User: How does a nanobody grip a surface where greasy side chains sit among charged ones? The target is a phosphohistidine phosphatase from Chlorobiaceae, and its largely helical site mixes methionine, phenylalanine and isoleucine with lysine and acidic residues.

Target sequence: MKTIYLVRHAKSDWGSAHTSDFNRTLNERGMKAAPFMASLLKAQQVLPDLVISSPAIRAITTAEIFCDILGYPKEHIEKRMEIYEGGAGRLLAIVQHITDISTTAMIFGHNPTMTAFSNLLAGSGIDCLTTCGVVRIDLDIKTWSEADAETGKLAWYDFPKKHQEQG

Starting nanobody: EVQLLESGGGLVQPGGSLRLSCAASGFTSDNSWDSWVRQAPGKGPEWVSGILTSLGSTYYADSVKGRFTISRDNSKNTLYLQMNSLRAEDTAVYYCARYDLGRGYGASDYRGQGTLVTVSS

The predicted pose of the binder on its target:
Amino acid sequence: MKTIYLVRHAKSDWGSAHTSDFNRTLNERGMKAAPFMASLLKAQQVLPDLVISSPAIRAITTAEIFCDILGYPKEHIEKRMEIYEGGAGRLLAIVQHITDISTTAMIFGHNPTMTAFSNLLAGSGIDCLTTCGVVRIDLDIKTWSEADAETGKLAWYDFPKKHQEQG
Amino acid sequence: EVQLLESGGGLVQPGGSLRLSCAASGFTSDNSWDSWVRQAPGKGPEWVSGILTSLGSTYYADSVKGRFTISRDNSKNTLYLQMNSLRAEDTAVYYCARYDLGRGYGASDYRGQGTLVTVSS
Repeated sequence: MKTIYLVRHAKSDWGSAHTSDFNRTLNERGMKAAPFMASLLKAQQVLPDLVISSPAIRAITTAEIFCDILGYPKEHIEKRMEIYEGGAGRLLAIVQHITDISTTAMIFGHNPTMTAFSNLLAGSGIDCLTTCGVVRIDLDIKTWSEADAETGKLAWYDFPKKHQEQG
Repeated sequence: EVQLLESGGGLVQPGGSLRLSCAASGFTSDNSWDSWVRQAPGKGPEWVSGILTSLGSTYYADSVKGRFTISRDNSKNTLYLQMNSLRAEDTAVYYCARYDLGRGYGASDYRGQGTLVTVSS
């Protein structure tokens, strides 16, 4: 069995016209949401053996915060431009080429691709994966090359607003 | 009541340095996300730096990396921001913020009144 965690980057800043899209950074809410969600995953003892991220600043920053908290070496994060530029099909190809020594991958990326990919793999029914949302998909496969449409099952989906205190 | 009080702001020339302090009172937590956030005149808030108090891990906005250093003195319950090589675009009101990671999302934010930093020749 293989496991994938799909993470949409935390909330970014829209107000900086002097910054390219690739270089957009997390805003204050995103910088709070990332350590919060990573701390929830740590409490559930989530530890990937492979982390892959879009190199866009908002995605790699989210990944680095998650890795620090989860105990994954940040220098081992694999950066893949295809996650920034491509759609769900390119993301499927990335997954299919993961070496089989890895059993648990965490992938940081962008909408709409992250939403589309979760629906492709698991029929998850998620309309729009939120910023800093985390989807766990369990794949009933022996090798990553077997990953394909509907080979996965949605285990759970979690996100920051699900944990708001009532006020 | 939790209170956060910033100090150390002032007028400084470009290239200069300041150290901001944020004293906390009213509660203690060893599992918080402590941050500096700044707001320039006429602009929205911008996150500057953060520290995970449980791990000591530090994080910086790209605009301040290599120039600013966040730190915490647990014995004094005080957060610091050492600001070096200051530029005009660093002019802002600087706020410290604390978020207790053991509580629900969005309900445990505490923020001080801010301290003004002006970088001008």

Expert: It has to cover nonpolar patches while leaving charges paired or in water. Every structure and outcome here is computed, and none comes from measurement. Numbering runs sequentially along each chain, following no antibody scheme.

User: The first round gives the binder valine in place of Tyr59 in CDR2 and tryptophan in place of Gly106 in CDR3. Would you keep this variant or drop it?

Expert: Drop it; predicted binding suffers greatly. Tyr59 lies against the target's Ile65 and Asp68 and hydrogen-bonds to the latter, while Gly106 has no steady partner. Valine cannot make that bond, but the variant has no reliable placement, and neither change can be singled out.

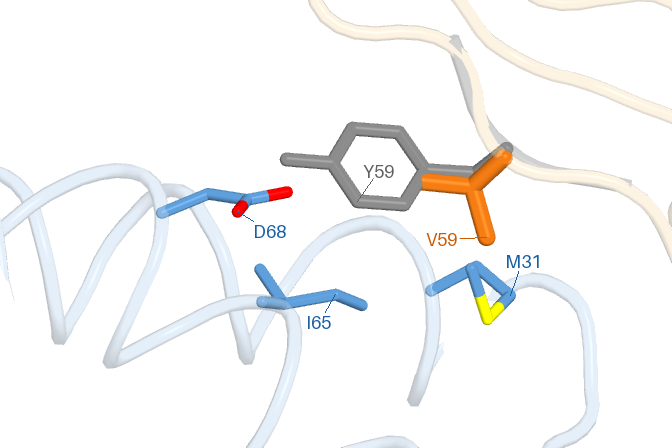
Valine (orange) in place of Tyr59 (gray), overlaid on the earlier pose, with target Met31, Ile65 and Asp68 (blue). Dashes in these pictures mark polar contacts in a single prediction; the text goes by what most predictions agree on, which may be fewer bonds.

User: Will threonine in place of Tyr59, with glutamate in place of Asp109 in CDR3, let the binder engage the target more strongly?

Expert: No, far less strongly, by prediction. Asp109 forms a salt bridge with target Lys32. Glutamate keeps the charge and threonine offers a hydroxyl, but both alter the reach. The modelled complex is too uncertain to show their contacts.

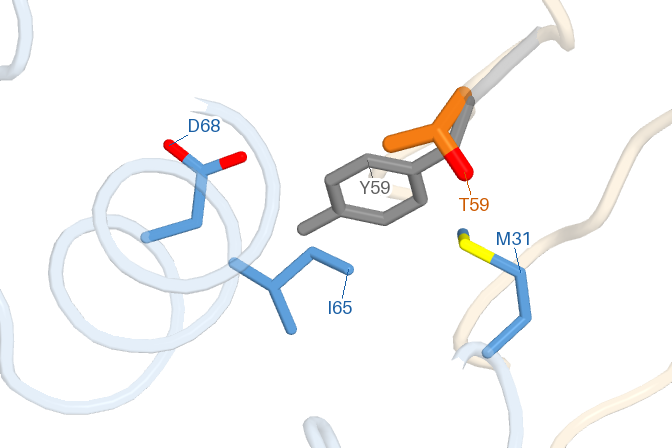
Threonine in place of Tyr59, overlaid on the earlier pose, with target Met31, Ile65 and Asp68.

User: True or false: with methionine in place of Trp33 in CDR1 and lysine in place of Tyr59, the variant binds less tightly than the running best.

Expert: True, it is predicted to bind much less tightly. Trp33 covers target Met31, Lys32 and Pro35 and hydrogen-bonds to the Met31 backbone. No dependable arrangement emerges afterward; perhaps two flexible chains cannot replace two flat rings.

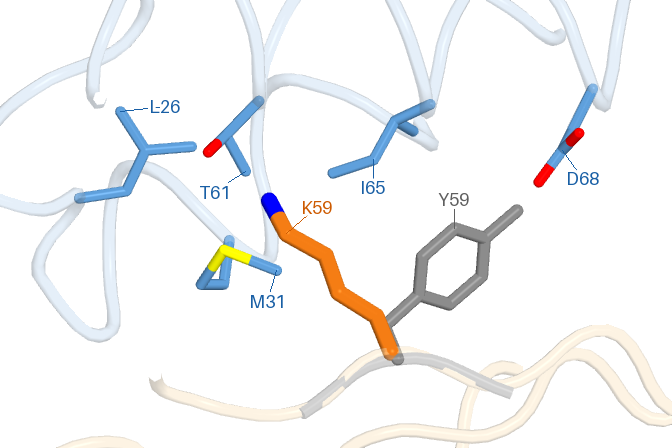
Lysine in place of Tyr59, overlaid on the earlier pose, with target Met31, Ile65 and Asp68.

User: True or false: phenylalanine in place of Tyr105 in CDR3 would cost the binder some binding.

Expert: False; it gains predicted binding and becomes the running best. The ring still meets target Lys32, Ala33, Phe36 and Pro160, and trades packing against His163 and Gln164 for Arg29. Its backbone stays bonded to target His163 and adds a bond to Glu165, while binder Gly104 loses one. This largely nonpolar niche probably suits a ring with no hydroxyl to strip of water.

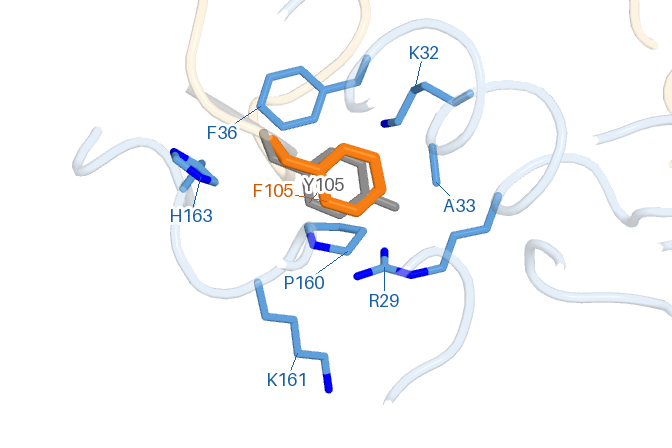
Phenylalanine in place of Tyr105, with target Arg29, Lys32, Ala33, Phe36 and Pro160.

User: Does threonine in place of Tyr59, with methionine in place of Phe105, compromise recognition?

Expert: Yes, predicted recognition is badly compromised. The binder gives up one ring beside target Ile65 and Asp68 and another beside Phe36, and it can no longer be placed with confidence. Every variant lacking Tyr59 has fared this way, suggesting that it matters, though it never changes alone.

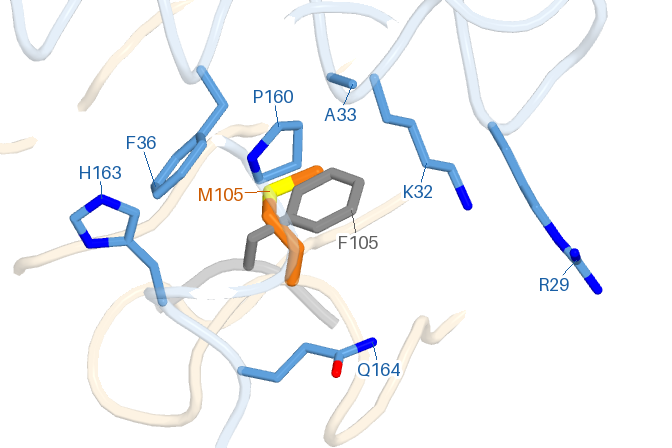
Methionine in place of Phe105, with target Lys32, Phe36 and Pro160.

User: Choose one label for glutamate in place of Asp109 alone: beneficial, detrimental, or neutral.

Expert: Detrimental, in the prediction. Either acid pairs with target Lys32 and sits near the like charge of target Glu28, so the contacts don't explain the loss.

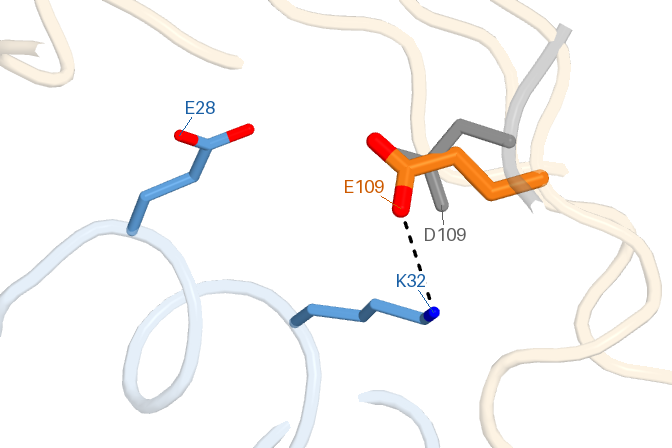
Glutamate in place of Asp109, with target Glu28 and Lys32.

User: Would you keep or drop isoleucine in place of Leu101 in CDR3?

Expert: Drop it; computed binding falls sharply. Leucine rests on target Pro35 and Phe36, whereas isoleucine only grazes Phe36 and Ser39. The two are equal in size, so branching nearer the backbone probably spoils the fit against this helix.

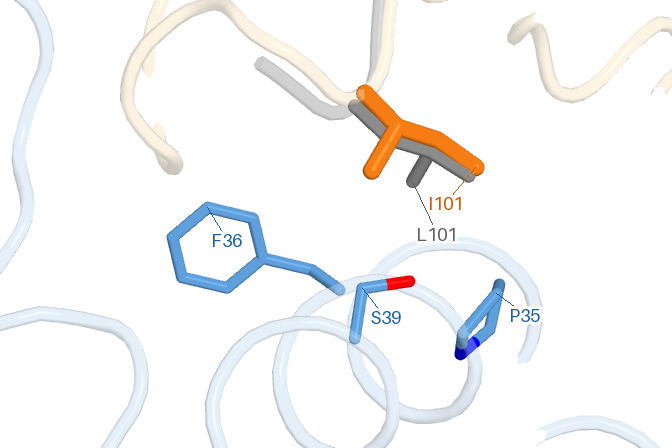
Isoleucine in place of Leu101, with target Pro35, Phe36 and Ser39.

User: Will phenylalanine in place of Leu101, with alanine in place of Gly104 in CDR3, make the binder engage more strongly?

Expert: No, it is expected to engage far less strongly. Phenylalanine keeps target Pro35 and Phe36 and adds Ser39, and alanine settles against target Glu165, which glycine only brushes. Binder Ser57 and Tyr59 also gain contacts, but Trp33 loses its hydrogen bond to target Met31. The added bulk may shift the binder unfavorably despite the extra contact.

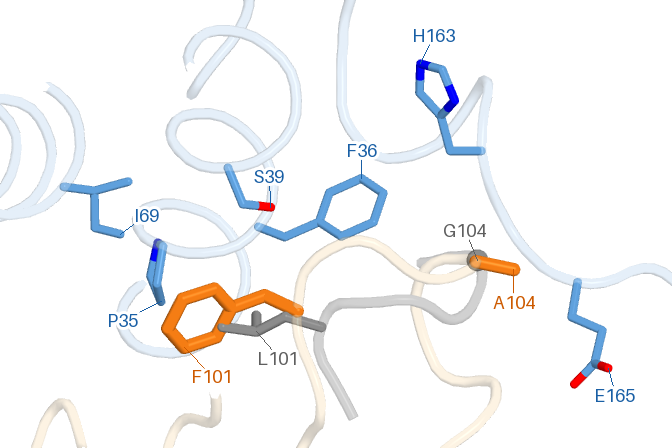
Phenylalanine in place of Leu101 and alanine in place of Gly104, with target Pro35, Phe36, Ser39 and Glu165.

User: True or false: with tyrosine in place of Phe105 and glycine in place of Ala107 in CDR3, binding is less tight than in the running best.

Expert: True, much less tight as modelled. Tyrosine returns a hydroxyl to the niche by target Phe36, and glycine nearly loses alanine's contact with target Glu165. The drop exceeds the earlier gain from phenylalanine, suggesting that alanine's methyl group also helps.

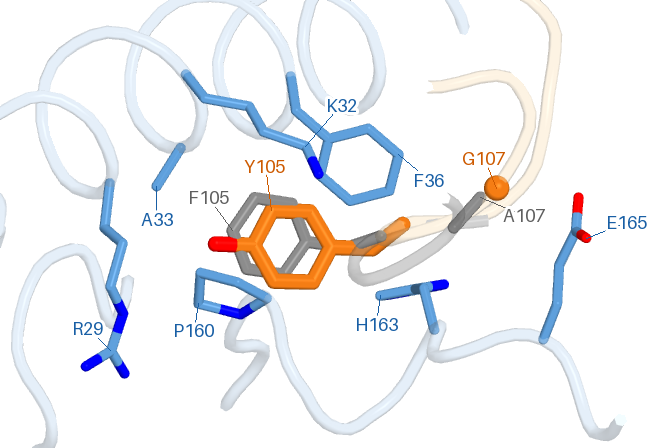
Tyrosine in place of Phe105 and glycine in place of Ala107, with target Phe36, Pro160 and Glu165.

User: True or false: arginine in place of Gly104, with histidine in place of Ala107, would cost some binding.

Expert: True, predicted binding declines. Arginine lies along target His163 and Glu165 without forming a salt bridge, and histidine touches Glu165 as alanine does. The larger residues may crowd the loop for little return.

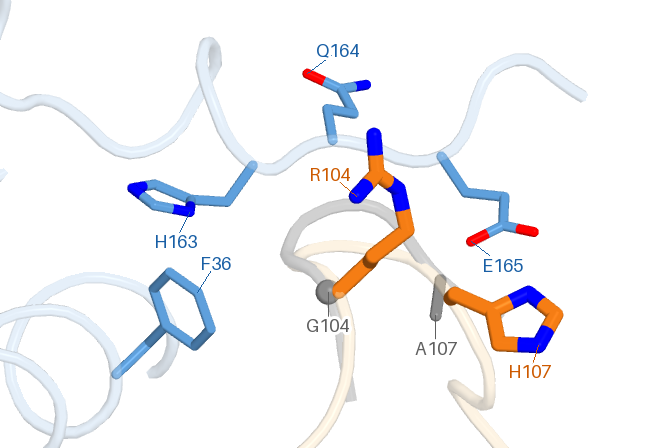
Arginine in place of Gly104 and histidine in place of Ala107, with target His163 and Glu165.

User: Does histidine in place of Arg103 in CDR3 compromise recognition?

Expert: Yes, modelled recognition is compromised. Arginine forms a salt bridge with target Glu165, while histidine, shorter and mostly uncharged, merely skims target Phe36. Losing the charge pair is the likely cost.

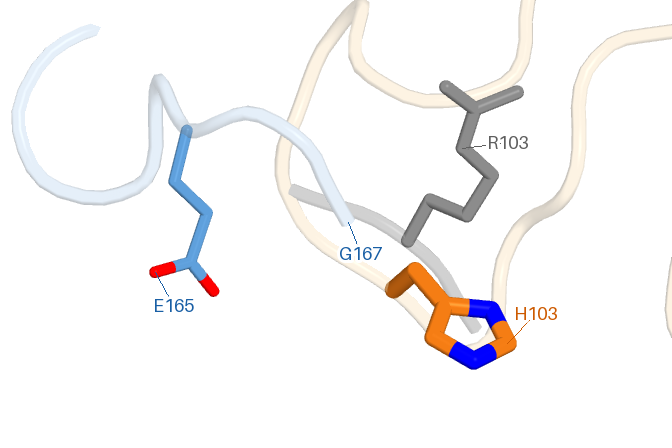
Histidine in place of Arg103, with target Glu165 and Gly167.

User: Choose a label for glutamine in place of Gly104 with isoleucine in place of Phe105: beneficial, detrimental, or neutral.

Expert: Strongly detrimental, by prediction. Glutamine finds no steady partner. Isoleucine retains only target Phe36 among the ring's neighbors, and the backbone bonds to target His163 and Glu165 disappear. An underfilled niche is plausible, though glutamine may contribute.

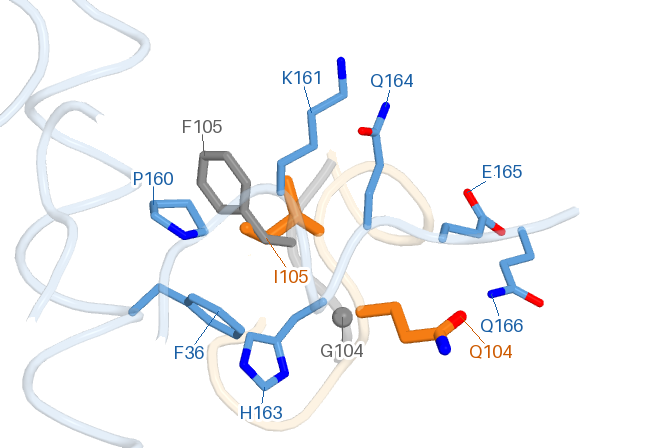
Isoleucine in place of Phe105 and glutamine in place of Gly104, with target Phe36, His163 and Glu165.

User: Would you keep or drop serine in place of Asp30 in CDR1, with methionine in place of Tyr99 in CDR3?

Expert: Keep it; predicted binding improves, making this the running best. Neither residue at position 30 steadily touches the target. Methionine keeps tyrosine's contact with target Lys32 but gives up Phe36. Binder Trp33 gains packing against that lysine, and Asp109 no longer sits close to target Glu28. These shifts may help, but the credit can't be divided between the changes.

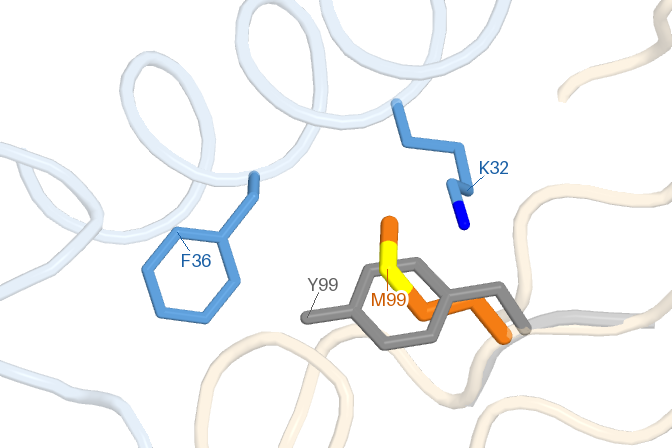
Methionine in place of Tyr99, with target Lys32 and Phe36.

User: Will tyrosine in place of Trp33, with tyrosine in place of Leu55 in CDR2, let the binder engage more strongly?

Expert: Yes, more strongly as computed, and both changes join the running best. Tyr33 covers target Met31, Lys32 and Pro35 without tryptophan's hydrogen bond, and Tyr55 meets target Ile69 as leucine does. Binder Leu52 now reaches target Pro35, and Ser57 touches and hydrogen-bonds to target Asp68. Together, the changes may seat CDR2 better.

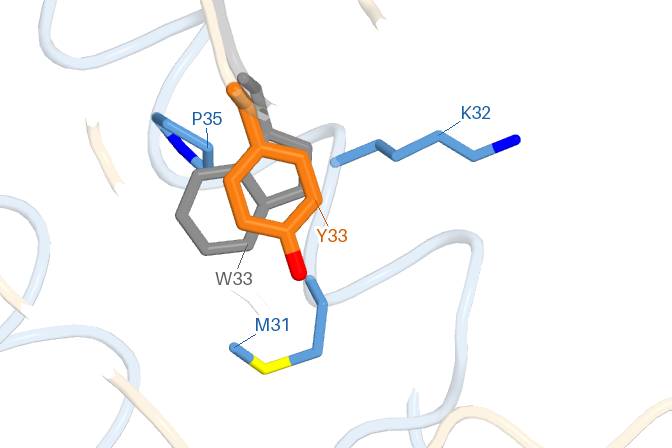
Tyrosine in place of Trp33, with target Met31, Lys32 and Pro35.

User: True or false: with tryptophan in place of Met99 and asparagine in place of Gly106, the variant binds less tightly than the running best.

Expert: True, far less tightly in the prediction. Tryptophan still meets target Lys32, and asparagine gains contact with target Gln164 and Glu165, bonding to the latter's backbone. Binder Arg103 also pairs with that glutamate. However, binder Tyr33 and Phe105 both lose target Lys32, and Phe105 loses Gln164, so disturbed packing may outweigh the new polar contacts.

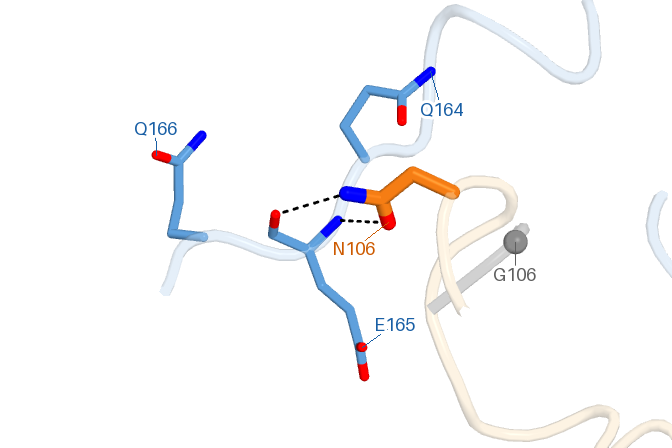
Asparagine in place of Gly106, with target Gln164, Glu165 and Gln166.

User: True or false: serine in place of Gly104 would cost some binding.

Expert: False; predicted binding is about the same, and the running best stands. In that design, Gly104 again has a backbone hydrogen bond to target Glu165. Serine leans on that residue instead, apparently an even trade.

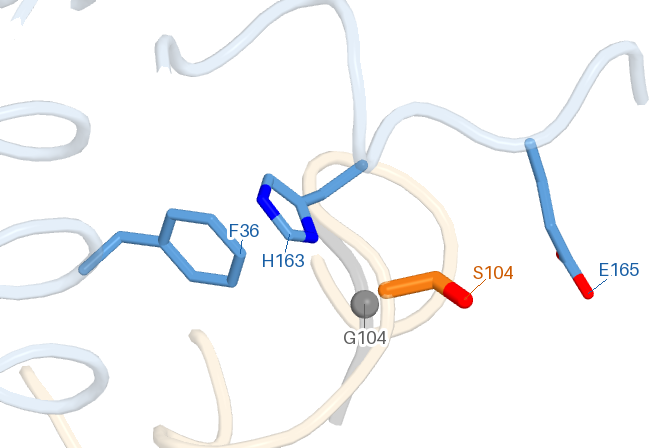
Serine in place of Gly104, with target Phe36, His163 and Glu165.

User: Which design ranks best overall?

Expert: The one carrying Ser30, Tyr33, Tyr55, Met99 and Phe105. It has a confidently modelled interface and is predicted to bind far better than the start.

Its sequence: EVQLLESGGGLVQPGGSLRLSCAASGFTSSNSYDSWVRQAPGKGPEWVSGILTSYGSTYYADSVKGRFTISRDNSKNTLYLQMNSLRAEDTAVYYCARMDLGRGFGASDYRGQGTLVTVSS

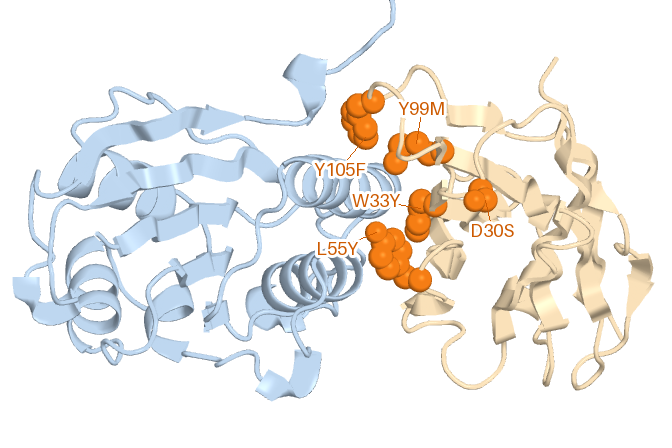
The final complex, with the target pale blue, the binder pale orange and side chains differing from the start as orange spheres.

User: What does this target want from a binder?

Expert: The predictions favor well-fitted, largely nonpolar side chains along the target helix from Met31 to Phe36: phenylalanine at binder position 105, leucine at 101, an aromatic ring at 33 and, in the combination tried, methionine at 99. In CDR2, Leu52 and Tyr55 cover target Ile69, while Ser57 and Tyr59 hydrogen-bond to target Asp68. Framework Val37 and Trp47, never varied, rest against target Glu28.

They also favor aspartate at 109 opposite target Lys32, small residues at 104 and 107, and arginine over histidine at 103, although its salt bridge is absent from the final model. They argue against isoleucine at 101, glutamate at 109, and combinations that remove Tyr59, take the ring from 105 or add bulk to CDR3.